# Antibody variants against a DUF2285 domain-containing protein

The target is a DUF2285 domain-containing protein from the Rhizobium/Agrobacterium group.

Target sequence: MSDKLFSTRDEPLASEDLAVCRRVHEALCKRLDIDRSSEEAHRLGALIIELYRQGVHDETQLCLLAGGKQG

Starting antibody Fv, numbered sequentially along each chain: VH: EVQLVQSGAEVKKPGASVKVSCKASGYGFGVDIYHWVRQAPGQGLEWIGYIDLLDGDITYARKFQGRVTMTADTSTSTVYMELSSLRSEDTAVYYCARSPWYLGPFLHYWGQGTLVTVSS VL: DVQVTQSPSSLSASVGDRVTITCRSSQSLLNSNGINMLSWYLHKPGKAPQLLIYEASNRASGVPDRFSGSGSGTDFTLTISSLQPEDFATYYCQQVYSTPYTFGQGTKVEIK

Co-folded model of the target and the binder:
Amino acid sequence: MSDKLFSTRDEPLASEDLAVCRRVHEALCKRLDIDRSSEEAHRLGALIIELYRQGVHDETQLCLLAGGKQG
Amino acid sequence: EVQLVQSGAEVKKPGASVKVSCKASGYGFGVDIYHWVRQAPGQGLEWIGYIDLLDGDITYARKFQGRVTMTADTSTSTVYMELSSLRSEDTAVYYCARSPWYLGPFLHYWGQGTLVTVSS
Amino acid sequence: DVQVTQSPSSLSASVGDRVTITCRSSQSLLNSNGINMLSWYLHKPGKAPQLLIYEASNRASGVPDRFSGSGSGTDFTLTISSLQPEDFATYYCQQVYSTPYTFGQGTKVEIK
Repeated sequence: MSDKLFSTRDEPLASEDLAVCRRVHEALCKRLDIDRSSEEAHRLGALIIELYRQGVHDETQLCLLAGGKQG
Repeated sequence: EVQLVQSGAEVKKPGASVKVSCKASGYGFGVDIYHWVRQAPGQGLEWIGYIDLLDGDITYARKFQGRVTMTADTSTSTVYMELSSLRSEDTAVYYCARSPWYLGPFLHYWGQGTLVTVSS
Repeated sequence: DVQVTQSPSSLSASVGDRVTITCRSSQSLLNSNGINMLSWYLHKPGKAPQLLIYEASNRASGVPDRFSGSGSGTDFTLTISSLQPEDFATYYCQQVYSTPYTFGQGTKVEIK
């Protein structure tokens, strides 16, 4: 179990993990006025997942990191 | 930038199987939902099933249960649909479609379609 | 299974006409979050279907604003406010409330 956490970044996310990511995605799209069906929203979604898989699990920190560079 | 590229047309005899591939571009392959939809000549769109790469759920329409298998290969970002025991009425264009992980299961992105012809 | 039924099956119209297509569901598509789990697609022969409307009333990115969706629960409408030459196609509604995610029978919009 723990070996998998260090050996792969592409493991499926558990439902609790994705709930965090969905909340962050929704909050950022609202704050940044991004159309949820746009390519911009899809790119943001990819950034959120990448940050989460790199170990950024805190919802506030995810919002700051994914949204701060966008303004 | 998000694209779904499907394998080429197939001609099969009744009783054979066909396996159609759908290669996804971009990030998020492993957390999106991939659907298969077909359209027989002169008919409407028919939903076949999905594979949800987020939680591993695979669901088929009852009509196809027992004949269809959906799989994925994360190393190539490719989903597959295999339909067995083919009949002439399985002649159709088969589409893959993709629902982003942060939206509901609406079919936002579509592949170009794969014609499967079943003839004796 | 949830069934969705479109009307009309086909219609003839001229460029500039207002077109209305209805979709009726055998049960409510309103989920527990208050979202209608219905979508509309445009489909032309030889091309992939294109999502027009999701969540009953939200236009997908890049879809012209002459397309609008309305309705809730069991009764839904797609409206094209001023038909353009590229809009002659077959239109489908789809419910995604529960599997199997069924499509309507389609509405073919033809040039008069």

All structures and binding effects described here are computed predictions, not experimental measurements.

## Heavy-chain Y102→L and L103→Y

With heavy-chain Y102→L and L103→Y, both in CDR-H3, predicted affinity is far lower than for the starting design, which remains the working design. Y102 lies against target H25, A41, H42 and G45 and hydrogen-bonds to the H42 backbone. Leucine reaches target R22 but gives up A41 and H42, while the new Y103 trades target S37 for H25. An aromatic ring one position along apparently cannot stand in for the original.

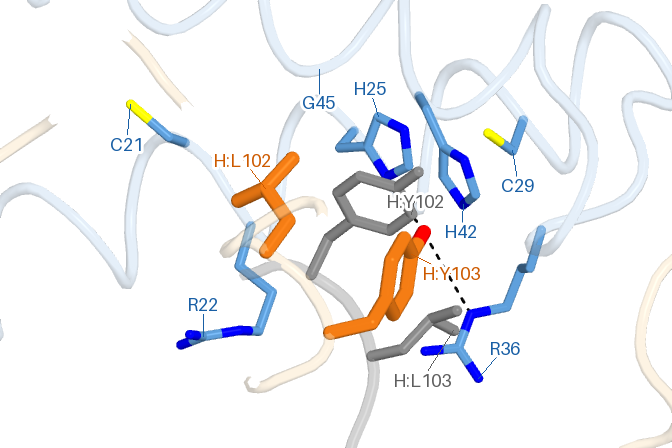
Heavy-chain Y102→L and L103→Y near target H25, R36 and H42, with old side chains gray, new ones orange and target residues blue. Only one of the repeated predictions is pictured each time, with dashes for its possible hydrogen bonds; only those that persist from model to model count as bonds in the text.

## Heavy-chain L53→D, Y102→R and Y109→H

Heavy-chain L53→D, Y102→R and Y109→H together are expected to hurt badly. Beforehand, L53 in CDR-H2 has no stable contact, and Y109 in CDR-H3 only grazes target S38, E39 and H42. Losing the well-connected Y102 is the likeliest cause, but the variant cannot be placed reliably on the target.

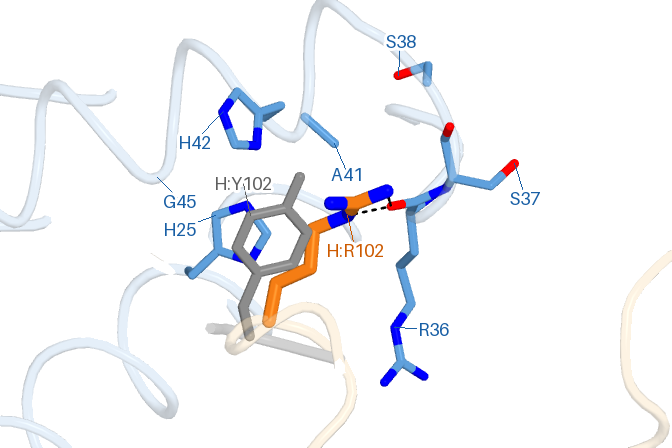
Heavy-chain Y102→R with target H25, A41, H42 and G45.

## Heavy-chain Y102→L, light-chain Y54→W and E55→M

Combining heavy-chain Y102→L with light-chain Y54→W and E55→M is predicted to be very harmful. Besides removing the heavy-chain tyrosine, this enlarges a framework residue resting on target S37 and removes the CDR-L2 charge paired with target R36. The resulting complex is too uncertain to show which matters most.

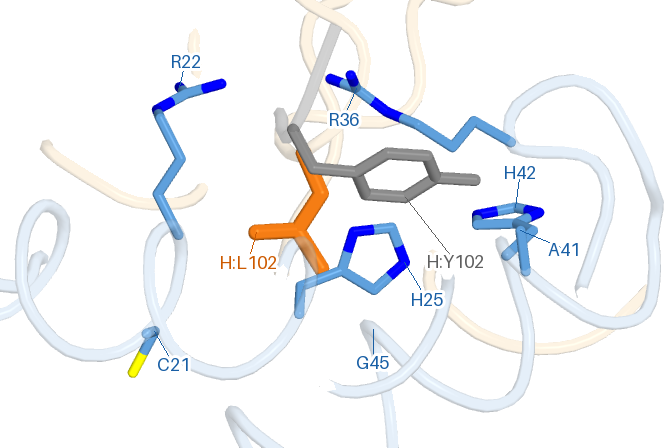
Heavy-chain Y102→L with target R22, H25, H42 and G45.

## Heavy-chain Y102→W

Heavy-chain Y102→W leaves predicted affinity about the same and is not kept. Tryptophan still covers target H25, A41, H42 and G45, and its hydrogen bond goes to the backbone of R36 instead of H42. This suggests the site accepts either large aromatic side chain.

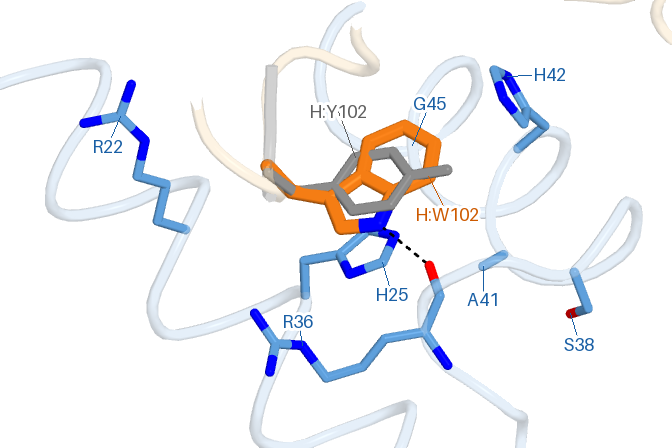
Heavy-chain Y102→W with target H25, R36, A41 and H42.

## Heavy-chain V31→T and Y102→E, light-chain S61→G

Predicted affinity is lower with heavy-chain V31→T and Y102→E plus light-chain S61→G. The antibody shifts, and T31 in CDR-H1 meets target I49. Glutamate hydrogen-bonds to target H42 but leaves A41 and G45, plausibly because it lacks a broad ring. Glycine in CDR-L2 loses serine's hold on target S37 and S38, so either loss could contribute.

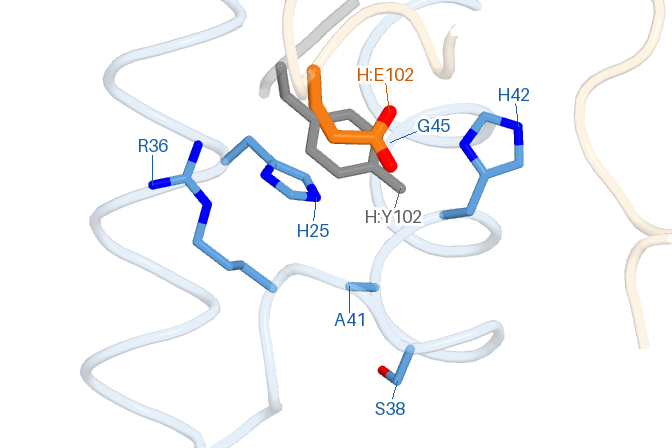
Heavy-chain Y102→E with target H25, A41, H42 and G45.

## Heavy-chain D32→E

Heavy-chain D32→E in CDR-H1 is predicted to be harmless but no help, so D32 stays. The longer side chain turns a marginal contact with target H42 into a hydrogen bond. The cost of ordering a more flexible residue may offset that gain.

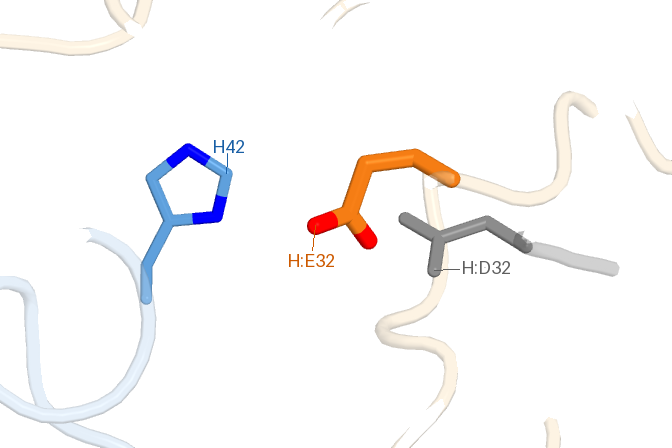
Heavy-chain D32→E beside target H42.

## Light-chain E55→L

On its own, light-chain E55→L is expected to hurt. Glutamate forms a salt bridge with target R36, whereas leucine finds no lasting contact. A nonpolar side chain offers arginine no complementary charge, which probably explains the drop.

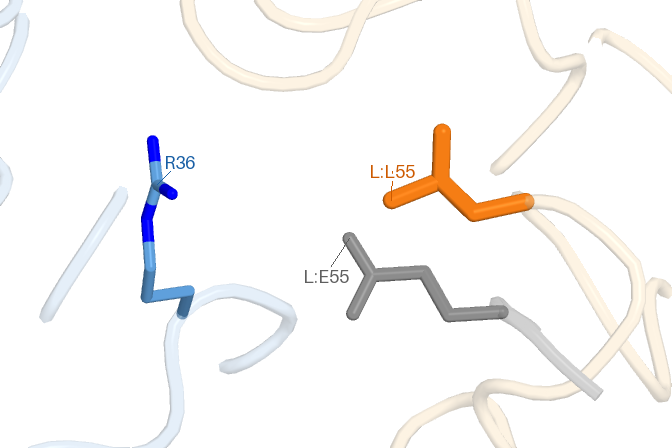
Light-chain E55→L beside target R36.

## Heavy-chain Y34→W and Y102→L, light-chain I35→T

Heavy-chain Y34→W and Y102→L with light-chain I35→T give far lower predicted affinity. Neither Y34 in CDR-H1 nor I35 in CDR-L1 consistently touches the target beforehand, so suspicion again falls on Y102→L. There is no dependable model of this complex, and indirect effects of the other edits remain possible.

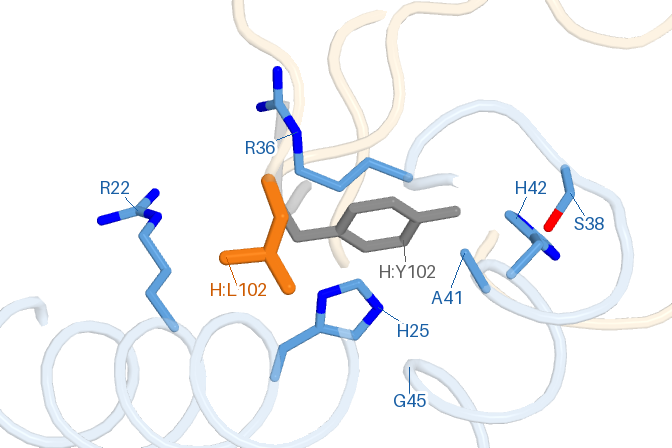
Heavy-chain Y102→L, with the variant overlaid on the earlier design's pose, near target H25, A41 and H42.

## Light-chain E55→D

Predicted affinity holds about level with light-chain E55→D, and the working design keeps E55. The shorter aspartate only just reaches target R36. Since leucine fares worse here, a nearby negative charge may matter more than a fully formed salt bridge.

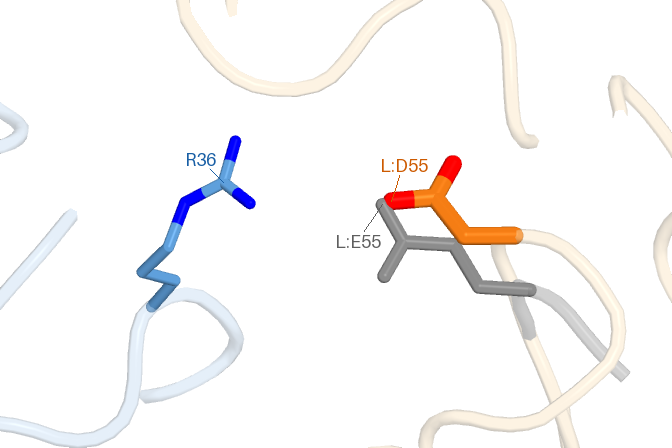
Light-chain E55→D beside target R36.

## Heavy-chain V31→D and W101→V

Heavy-chain V31→D and W101→V are jointly predicted to be harmful. W101 in CDR-H3 spans target C21, R22, G45 and I49, while valine merely brushes L18 and I49, and the antibody shifts. D31 gains contact with target I49 and a salt bridge to R53, but these seemingly cannot repay the lost aromatic packing.

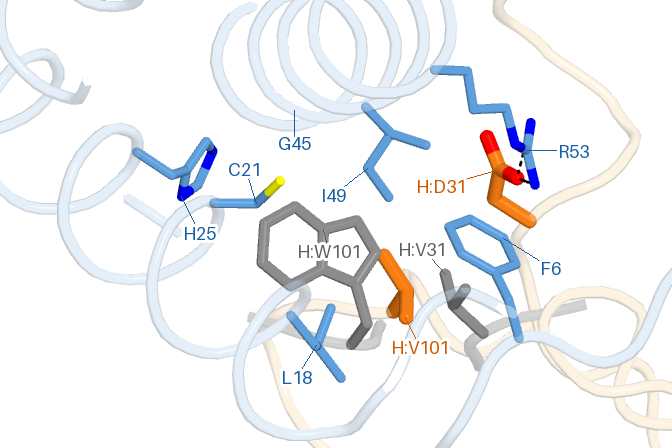
Heavy-chain W101→V and V31→D with target L18, C21, I49 and R53.

## Heavy-chain V31→T, R98→K and Y109→G

Predicted affinity is higher with heavy-chain V31→T, R98→K and Y109→G, and all three enter the working design. T31 settles against target I49, where valine only skimmed R53. In CDR-H3, K98 stays on the fringe of target H42, and G109 drops tyrosine's faint contacts. Heavy-chain E1 gains target E39, while heavy-chain V2 and P100 leave H42. These mixed changes do not clearly explain the gain or single out an edit.

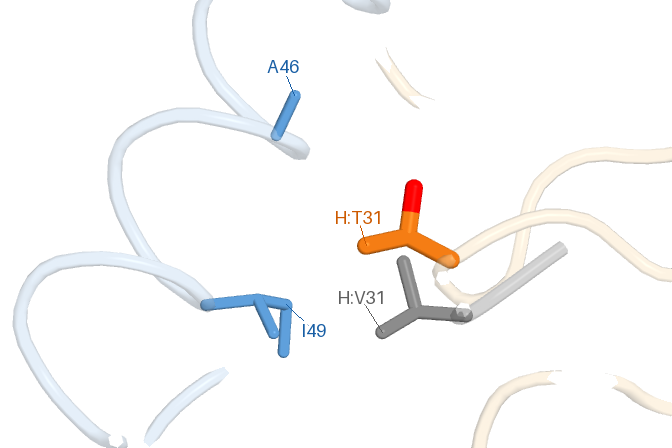
Heavy-chain V31→T near target A46 and I49, with the old binder overlaid on the new pose.

## Heavy-chain D55→T

Heavy-chain D55→T in CDR-H2 is expected to help and is carried forward. Both residues lightly touch target P12 and L13, and threonine also approaches L18. The contacts change little, but these neighbours are nonpolar, so removing a charge may make it easier to displace water there.

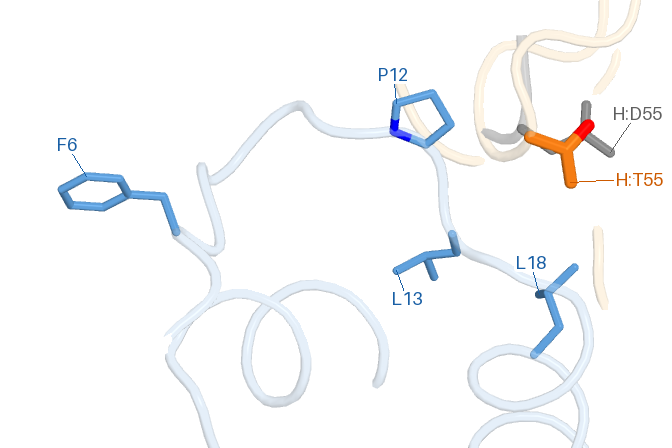
Heavy-chain D55→T with target F6, P12, L13 and L18.

## Heavy-chain W101→F and H108→L

Heavy-chain W101→F and H108→L are predicted to be helpful, and both join the working design. Phenylalanine retains target L18, C21, R22, G45 and I49, and its backbone still hydrogen-bonds to R22. It gives up tryptophan's current contacts with target H25 and I48 and a hydrogen bond to the G45 backbone. L108 in CDR-H3 rests on target S37, as histidine did. The smaller ring may fit more comfortably, but the contacts do not explain the gain, and either edit could be responsible.

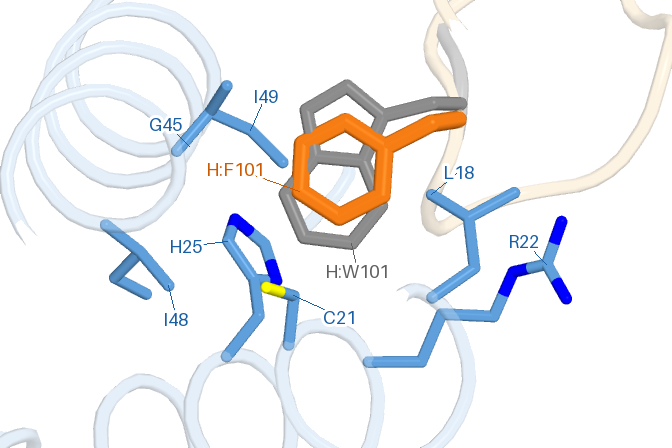
Heavy-chain W101→F with target L18, C21, R22, G45 and I49.

## Heavy-chain F101→Y, light-chain A60→N

Heavy-chain F101→Y with light-chain A60→N leaves predicted affinity essentially unchanged, and neither is kept. Tyrosine preserves the ring's contacts and adds a hydrogen bond to the target G45 backbone, while N60 in CDR-L2 adds one to target S37. These bonds may simply replace ones made with water.

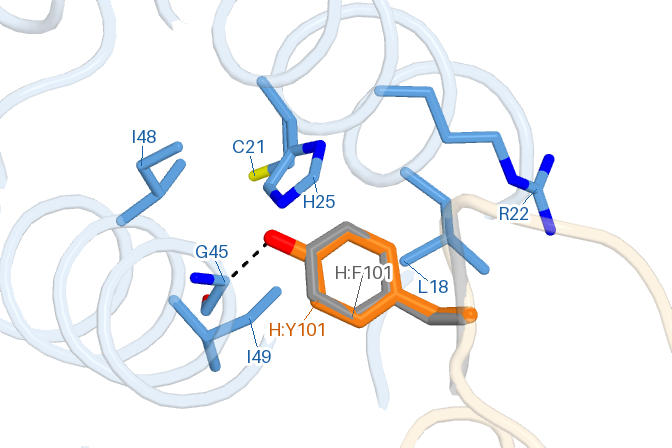
Heavy-chain F101→Y with target C21, R22, G45 and I49.

## Heavy-chain G30→N and L54→V, light-chain S61→Y

Heavy-chain G30→N and L54→V plus light-chain S61→Y are predicted to be harmless, without improving on the working design. N30 in CDR-H1 hydrogen-bonds to target D10 and, through its backbone, to R53, and Y61 extends to target D35. V54 in CDR-H2 keeps target L18 and the backbone pairing with L13 but falls short of I49. The gains and the loss may cancel.

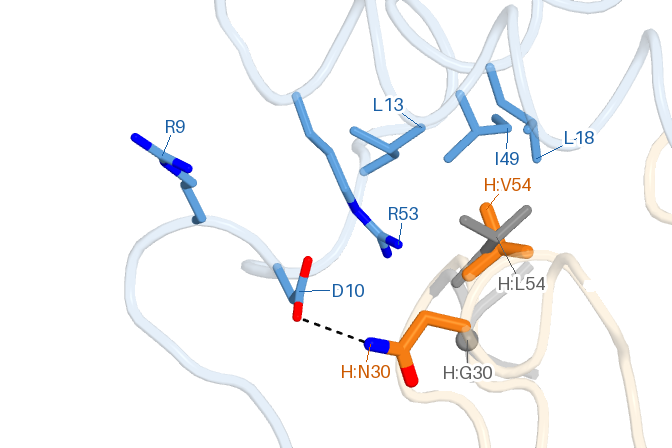
Heavy-chain L54→V and G30→N with target D10, L13, I49 and R53.

## Heavy-chain G30→S and L108→W, light-chain Y54→K

Heavy-chain G30→S and L108→W with light-chain Y54→K are expected to hurt greatly. S30 changes little, W108 spreads across target S37, S38, E39 and H42, and K54 still meets S37. However, heavy-chain Y102 loses target G45, and light-chain E55 loses its salt bridge to target R36. Tryptophan's bulk may disturb its neighbours, or lysine's positive charge may upset that ion pair.

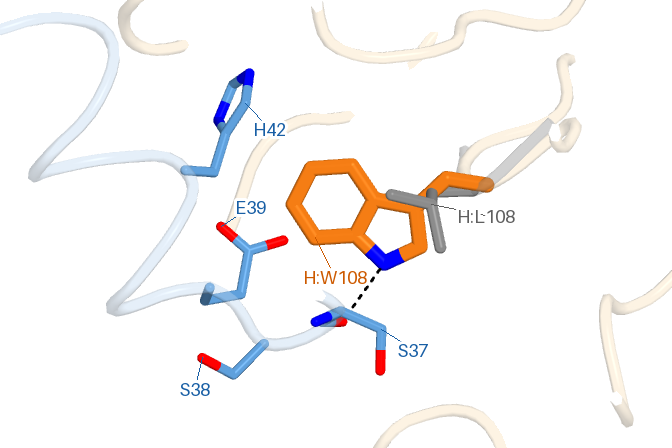
Heavy-chain L108→W with target S37, S38, E39 and H42.

## Heavy-chain F101→W and Y102→L

Predicted affinity is far lower with heavy-chain F101→W and Y102→L. Leucine leaves target A41 and H42, losing tyrosine's hydrogen bonds to both backbones, and takes up C21 and R22. W101 lacks phenylalanine's contacts with target C21 and G45. Since earlier working designs accommodate W101, Y102→L is the more probable cause.

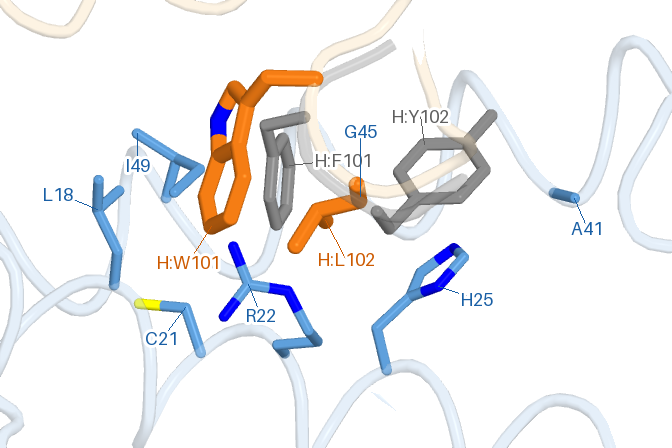
Heavy-chain Y102→L and F101→W with target C21, R22, A41 and G45.

## The final design and what the target wants

The best design carries heavy-chain V31→T, D55→T, R98→K, W101→F, H108→L and Y109→G. Its predicted affinity is far higher than the starting design's, and its interface is modelled with confidence.

Final sequence: VH: EVQLVQSGAEVKKPGASVKVSCKASGYGFGTDIYHWVRQAPGQGLEWIGYIDLLTGDITYARKFQGRVTMTADTSTSTVYMELSSLRSEDTAVYYCAKSPFYLGPFLLGWGQGTLVTVSS VL: DVQVTQSPSSLSASVGDRVTITCRSSQSLLNSNGINMLSWYLHKPGKAPQLLIYEASNRASGVPDRFSGSGSGTDFTLTISSLQPEDFATYYCQQVYSTPYTFGQGTKVEIK

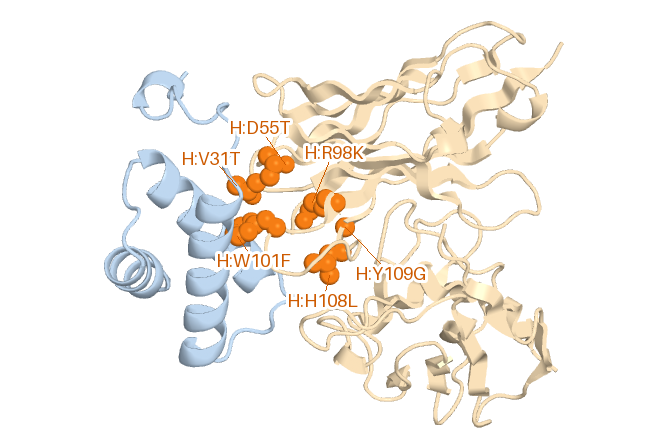
The final complex, with the target pale blue, the binder pale orange and side chains that differ from the start as orange spheres.

The predictions favor adjacent aromatic residues at heavy-chain 101 and 102, set against the target's helices. Position 101 suits phenylalanine or tyrosine, facing target L18, C21, R22, G45 and I49. Position 102 suits tyrosine or tryptophan, covering target H25, A41, H42 and G45.

On one side of this core, the favored design puts uncharged heavy-chain T31, L54 and T55 by the nonpolar patch of target L13, L18 and I49. On the other, heavy-chain L103 and L108 and light-chain Y54 and S61 line the target's R36–S38 loop, and light-chain 55 is best kept acidic for R36.

The predictions disfavor losing that negative charge, or combining bulk at heavy-chain 108 with a positive charge at light-chain 54. Every variant with a non-aromatic residue at heavy-chain 101 or 102 also has lower predicted affinity, although each carries other edits. Extra hydrogen bonds alone are not expected to help.